# Minibinder mutations against an Enterobacterales TIR domain protein

The target is a Toll/interleukin-1 receptor (TIR) domain-containing protein from Enterobacterales.

Target sequence: MYKAYSLRVDDDAFDGYLRHGETIKRANNLAAKSGLDAFFDGDGSLVATKIMEDWFPEIKANVFISHSHKDEELAIKLAGWLKNRLGISSFIDSCVWGYSPELLKKLDTRFCLKESGHYDYDKRNITNGHVNMILATSLTKMIDQCECIIFLNTPNSISCKGSIESYGTESPWIYAEIEATRLLRVNEPKRGVLVKASMEGRDFSMDESISVKYDLNLKHLHLLRDRHIRALHNCGRTGTDALDFLYSSI

Starting binder: SEEEEQDRRREEFLRFLDEMLRRYLEIVREYDEAEARGSSEEALDRLFRDLNDLYREWAREWARFLRQ

Structure prediction before any mutation:
């Protein structure tokens, strides 16, 4: 993890990218389901070790997108804009925490279903805790693997009021994700050394194996507004070059 | 240094998450094996209580990490 941003934009900022974003979300959902199912359906010790090293090996995401339940469409559009306009791969966090009901059902059926066909409610309170542990671990690992974190800062994510169903599944995850960005090491992407070679080239004593570390930014979240999105849209760069433009300008 | 201390805290946090999940999966495996052997309901309930104790340890340590 390198930089984390709070994004405030109009609801229509990424209109036209929904179809592209839906393709990305489907791929994220498949990877999330496949990765999380492996903890319960395979050889536990070997499969668990492999997954812990690389949770979602089929997802090469540079950007992790965090959003409230009500902002899912905006998150999908953002993912589509990142990919189609800038060639940037992203992962949408609701593909992990949105798996919570399926995971809870698996654990409830495994541990809590009585022979009578009724559930043991005391055990179900415990299995919900197990879901929280598994998903919090997964989300933290994803944030650690992504160089850029974008939190969608909308009235929905700030106010955090509503039915138990609406807040019970997403509000703890947003706070957990924000706190994870405080604990995770700030590492500059190694490609920055290669890009600096265009100005002077390399110092004679430096090579690709030497990484440059920046001091921890005391602001955990940099503010992104419509003007920054327009600058990035028009920067004329793609992929990691577009991300490096973002990091240097904001 | 402050940077070395922060890096140590991050490494501790990630090791904690990995260890807790590894221990969880091992107890689940023991539960599955005990059930396949036809172990008593009491034996299965003991293994489930072990999962609960592990979750309680996780919750305490998670809260400790977030307070830093």

All structures here are predicted, and every binding outcome is computed from them rather than measured.

## Around the target's Phe111 and His130

The first mutant is Leu17→Trp/Phe48→Arg. Leu17, on binder helix 1, rests against the target's Thr140, while Phe48, on helix 2, lies across its Phe111, Lys123, Ile126 and Thr127. As far as predicted binding goes, the pair is very detrimental. No reliable complex emerges. Arginine may suit the largely nonpolar patch poorly, or tryptophan may crowd Thr140.

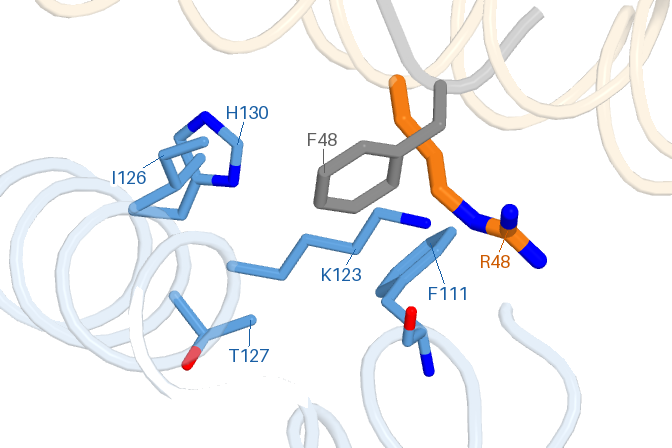
Phe48→Arg by the target's Phe111, Lys123, Ile126 and Thr127, with the old side chain gray, the new one orange and target residues blue. These views use one predicted model apiece and draw its polar contacts as dashes; the discussion ignores those that don't recur across predictions.

Asp7→Glu/Phe48→Leu changes the same phenylalanine and a helix 1 residue that grazes the target's Arg185. The model suggests that affinity ends up lower than before. Glu7 only brushes the target, and Leu48 keeps Phe111 and Lys123 but lets go of Ile126 and Thr127. Leucine is probably too small to span the patch.

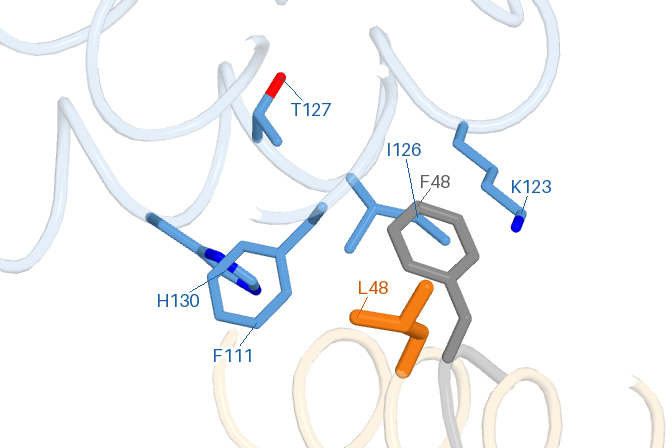
Phe48→Leu beside the target's Phe111, Lys123, Ile126 and Thr127.

Glu26→Asp/Glu35→Lys/Leu51→Ala alters two helix 1 glutamates without lasting target contacts and a helix 2 leucine lying against the target's Phe111 and His130. Predicted binding goes up, and this mutant becomes the running best. Ala51 and Lys35 make only glancing contacts, and Asp26 no steady ones. The binder resettles, bringing Val28 onto the target's Phe40 and hydrogen bonding Gln6 and Tyr31 to the target backbone. Removing bulk at 51 may permit this, though no mutation is tested alone.

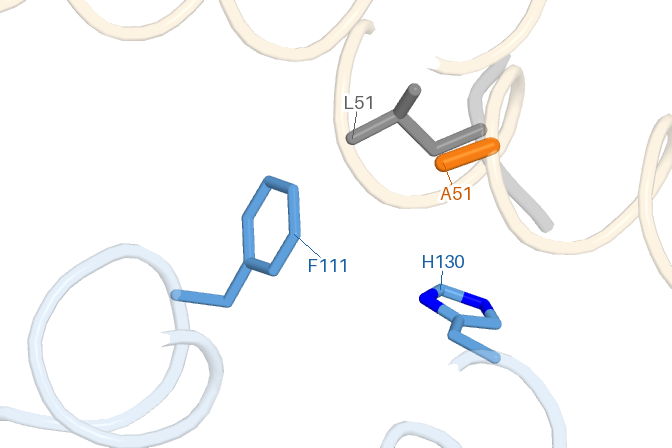
Leu51→Ala near the target's Phe111 and His130.

Phe48→Tyr/Asn52→Arg adds a hydroxyl to the ring and replaces a helix 2 asparagine that touches the target's Ile126 and hydrogen bonds to its His130. Relative to the running best, this makes a poorer predicted binder. Tyr48 bonds to the Lys123 backbone but leaves Thr127, and Arg52 lacks the His130 bond. Either longer side chain could explain the accompanying shift, which pulls Val28 off the target's Phe40.

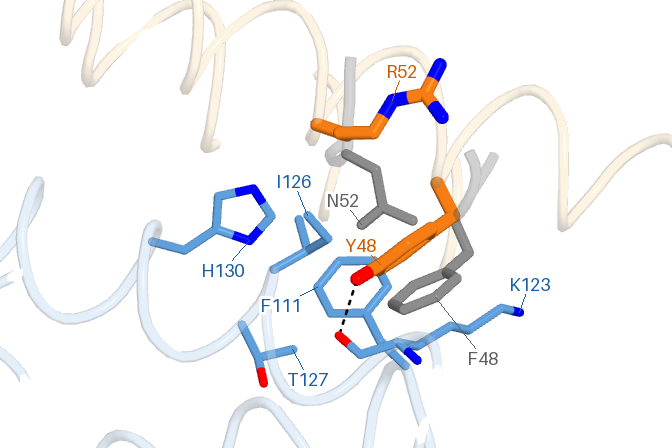
Phe48→Tyr/Asn52→Arg with the target's Phe111, Lys123, Ile126, Thr127 and His130.

In Leu21→Gly/Ala59→Tyr/Gln68→Trp, the original leucine meets the target's Thr137, the alanine has no steady partner, and the terminal glutamine's backbone bonds to the target's Arg182. For modelled binding, the combination is detrimental. Trp68 keeps that bond and adds the target's Leu183, Tyr59 finds no partner, and Gly21 only skims the target's Trp55. Glycine likely leaves a gap and destabilizes helix 1.

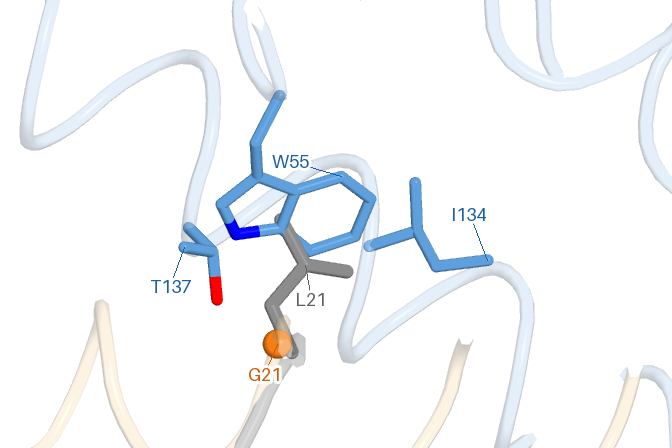
Leu21→Gly near the target's Trp55, Ile134 and Thr137.

Ala51→Gln/Asn52→Phe enlarges two neighbors facing the target's His130, one grazing it and one hydrogen bonded to it. The model puts affinity far lower than before and cannot place the binder with confidence. Space here may be tight, and phenylalanine cannot supply asparagine's hydrogen bond.

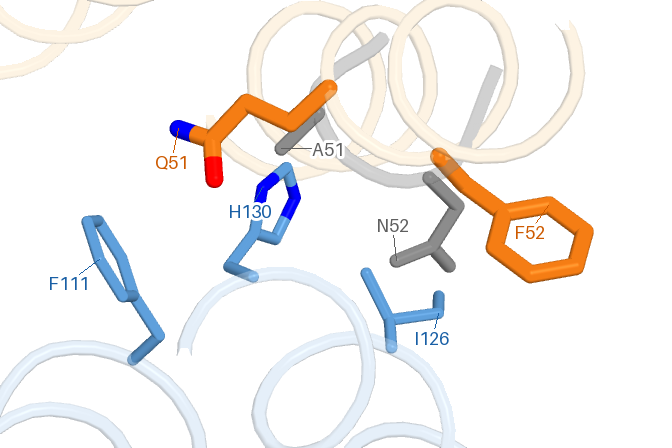
Ala51→Gln/Asn52→Phe by the target's Phe111, Ile126 and His130.

Asp32→Glu/Phe48→Ile lengthens a helix 1 acid paired with the target's Arg110 and again replaces the ring that spans Phe111 to Thr127. Expected binding goes down. Glu32 preserves the salt bridge, whereas Ile48, like leucine, misses Ile126 and Thr127. The repeated loss suggests that hydrophobicity alone is not enough at 48.

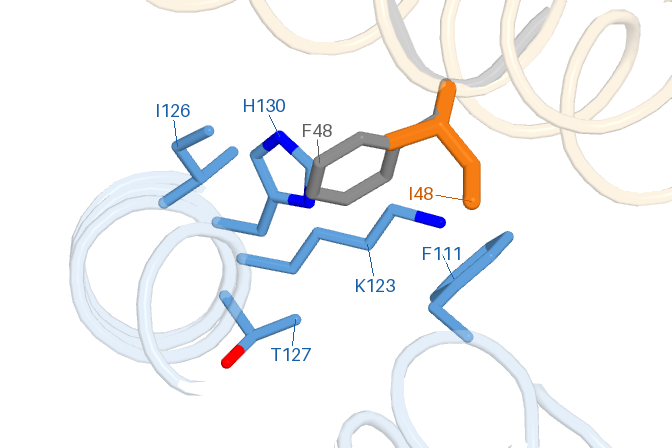
Phe48→Ile beside the target's Phe111, Lys123, Ile126 and Thr127.

## Along binder helix 1

Next is Leu25→Met/Arg29→Met/Tyr31→Trp. Leu25 sits on the target's Phe39 and Phe40, Arg29 has no persistent contact, and Tyr31 lies against its Arg110 and Phe111, bonding to the Arg110 backbone. The mutant is predicted to bind about as well as the running best. Met25 trades Phe40 for the target's Leu46 and Ile51, Met29 reaches its Ala48, and Trp31 keeps the packing without the hydrogen bond. Gains and losses may cancel.

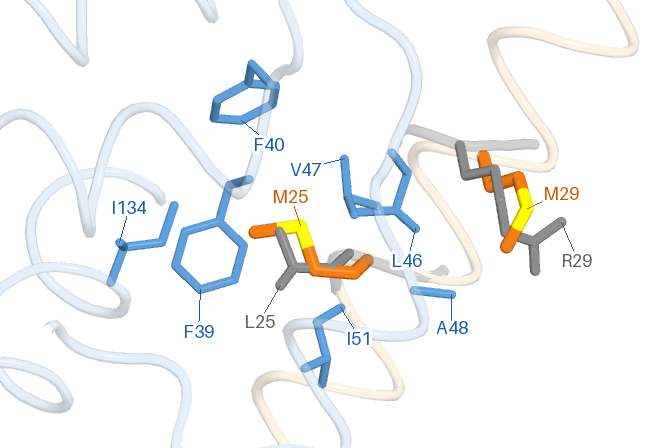
Leu25→Met/Arg29→Met among the target's Phe39, Phe40, Leu46, Ala48 and Ile51.

Phe13→Tyr/Leu17→Arg changes residues resting on the target's Leu183 and Thr140, respectively. In terms of computed binding, this is strongly detrimental. Both keep their partners, but the binder moves and Arg10 loses its salt bridge to the target's Asp144. Polar groups may be costly to bury here, especially a positive charge near the target's Lys141.

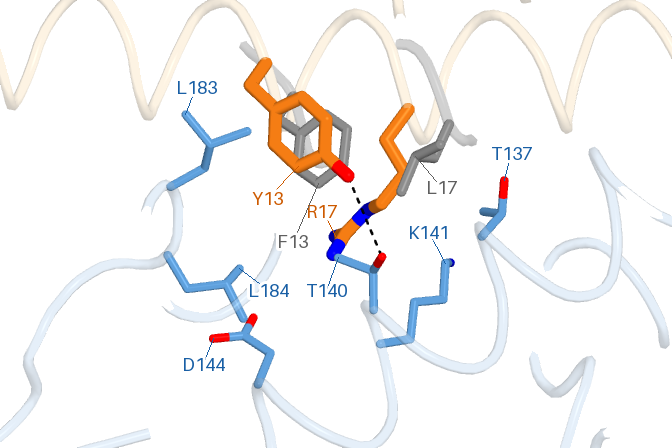
Phe13→Tyr/Leu17→Arg near the target's Thr140, Lys141, Asp144 and Leu183.

Leu14→Phe/Asp18→Val/Val28→Ile replaces a leucine against the target's Asp144 and Leu184, an aspartate paired with its Lys141, and a valine on its Phe40 and Phe111. The model suggests that this leaves affinity much lower. Phe14 adds the target's Thr140, Ile28 its Arg110, and Val18 meets its Met52. However, the Lys141 salt bridge disappears and Leu17 comes away from Thr140. The new packing apparently cannot make up for these losses.

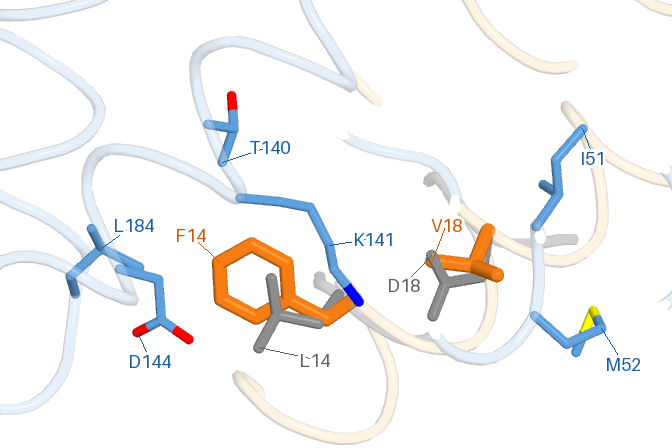
Leu14→Phe/Asp18→Val with the target's Met52, Thr140, Lys141, Asp144 and Leu184.

## The target's Met133 surface and the interface edges

Asn52→Tyr/Trp58→Asp/Phe65→Ile lies wholly in helix 2. Asn52 contacts the target's Ile126 and His130, Trp58 covers its Met133 and Ala136, and Phe65 brushes its Leu183. Predicted binding drops steeply, with no dependable binding mode. A small acid on a hydrophobic surface is a plausible cause, as is another ring at 52.

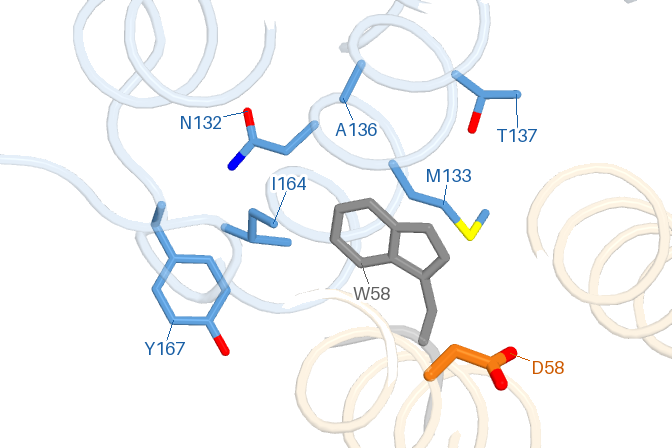
Trp58→Asp by the target's Asn132, Met133, Ala136 and Thr137.

Gln6→Glu/Arg22→Tyr/Lys35→Thr changes a glutamine bonded to the target's Leu183 backbone, an arginine without a steady partner, and a lysine skimming its Thr109, Arg110 and Leu113. Against the running best, the result is a roughly equivalent predicted binder. Glu6 and Thr35 hold no stable contacts, while Tyr22 finds the target's Ala48. The lost edge contacts seem minor, or Tyr22 offsets them.

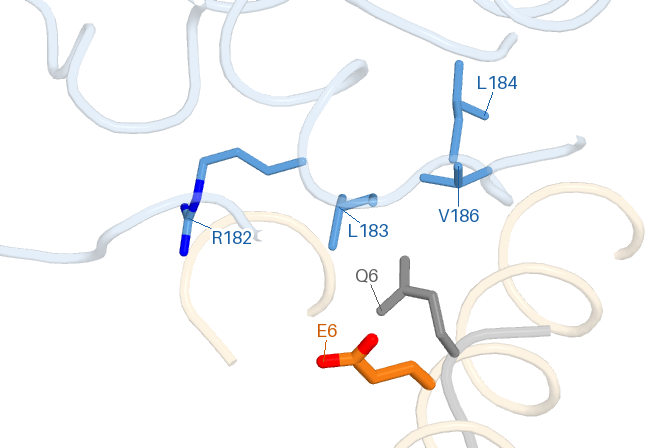
Gln6→Glu near the target's Arg182, Leu183, Leu184 and Val186.

Trp58→Leu/Leu66→Asp alters the ring over the target's Met133 and Ala136 and a leucine that touches its Glu179 and bonds through the backbone to its Arg182. For predicted binding, the pair is highly detrimental. Leu58 loses Ala136, and Asp66 forms a salt bridge with Arg182 but sits close to the negative Glu179. Reduced coverage and charge repulsion may both contribute.

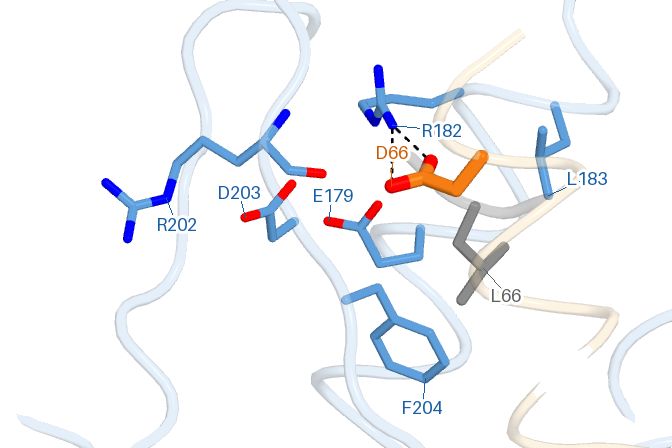
Leu66→Asp by the target's Glu179, Arg182 and Leu183, with the old binder laid onto the new pose.

In Tyr24→Arg/Ala51→Asn, the original helix 1 tyrosine hydrogen bonds to the target's His130 and nestles against its Met133 and Ile134, while the alanine grazes His130. Modelled affinity ends up far lower than before, and no convincing complex forms. Arginine probably cannot match tyrosine's flat ring and hydroxyl, and asparagine may crowd position 51.

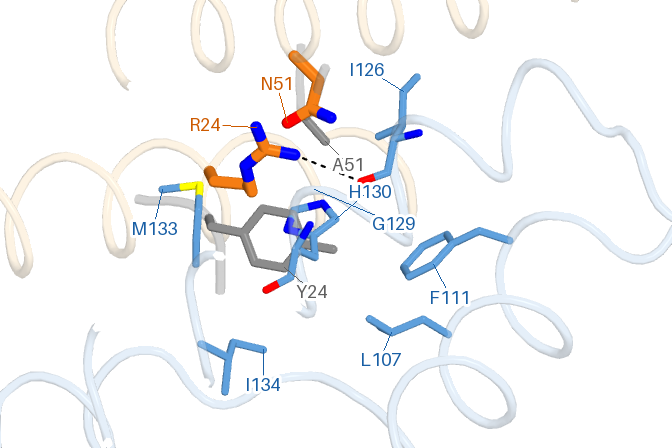
Tyr24→Arg/Ala51→Asn around the target's Phe111, His130, Met133 and Ile134.

Leu21→Met/Trp62→Phe changes the leucine on the target's Thr137 and a helix 2 tryptophan in faint contact with its Ala136 and Thr140. Computed binding rises, making this the running best. Met21 keeps Thr137 and also reaches the target's Phe39, Met52, Trp55, Met133 and Ile134, while Phe62 settles onto Ala136. Flexible methionine appears to fill the hydrophobic pocket more completely, though the smaller ring may share the credit.

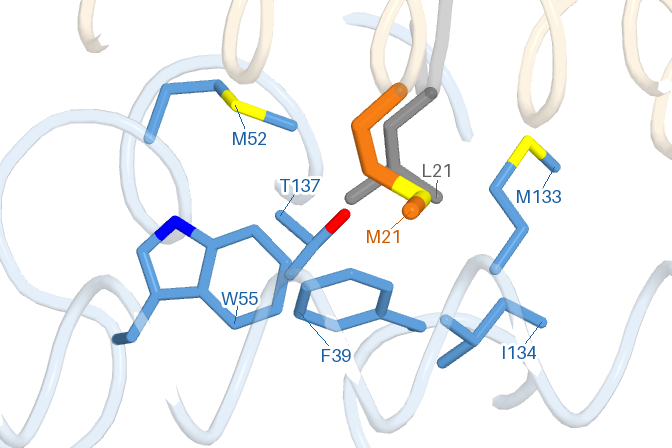
Leu21→Met among the target's Phe39, Met52, Trp55, Met133, Ile134 and Thr137.

Glu2→Thr/Glu19→Asp/Ala59→Ser involves only residues with no lasting target contact. The mutant is an essentially equivalent predicted binder, so the running best stands. The replacements also stay clear of the target, which probably explains the tolerance.

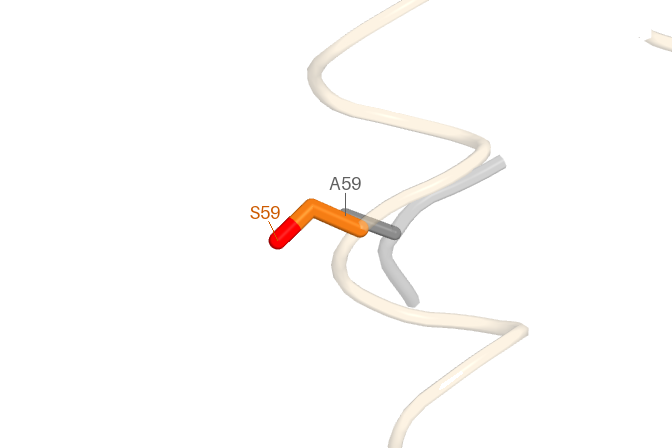
Ala59→Ser, with no target residue close enough to be drawn.

## The interface as a whole

The best design carries Leu21→Met/Glu26→Asp/Glu35→Lys/Leu51→Ala/Trp62→Phe. It has a confidently modelled interface and is predicted to bind far better than the starting binder.

Final binder: SEEEEQDRRREEFLRFLDEMMRRYLDIVREYDEAKARGSSEEALDRLFRDANDLYREWAREFARFLRQ

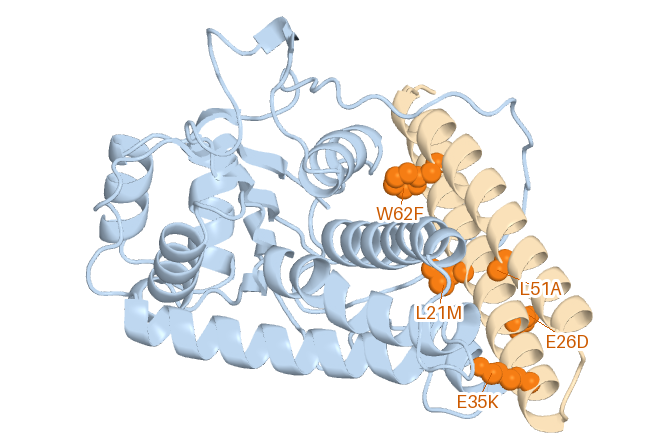
The final complex, with the target pale blue, the binder pale orange and side chains that differ from the start as orange spheres.

The predictions favor a closely fitted hydrophobic face, although every mutation was tried alongside others. On binder helix 1, that means nonpolar Phe13, Leu14 and Leu17 toward the target's Thr140, Leu183 and Leu184, a long, flexible Met21 in the pocket by its Phe39 and Trp55, and Tyr24 bonded to its His130. On helix 2, they favor Phe48 spanning the target's Phe111 and Ile126, small residues at 51 and 52, and aromatic Trp58 and Phe62 over its Met133 and Ala136 surface. Salt bridges flank this face: binder Arg10, Asp18, Asp32 and Asp45 pair with target Asp144, Lys141, Arg110 and Lys123, respectively.

The predictions argue against charges at binder positions 17, 24, 48 and 58, smaller side chains at 21, 48 and 58, bulk at 51 and 52, and an acid beside the target's Glu179. Peripheral binder positions such as 2, 19, 22 and 35 appear freer to vary.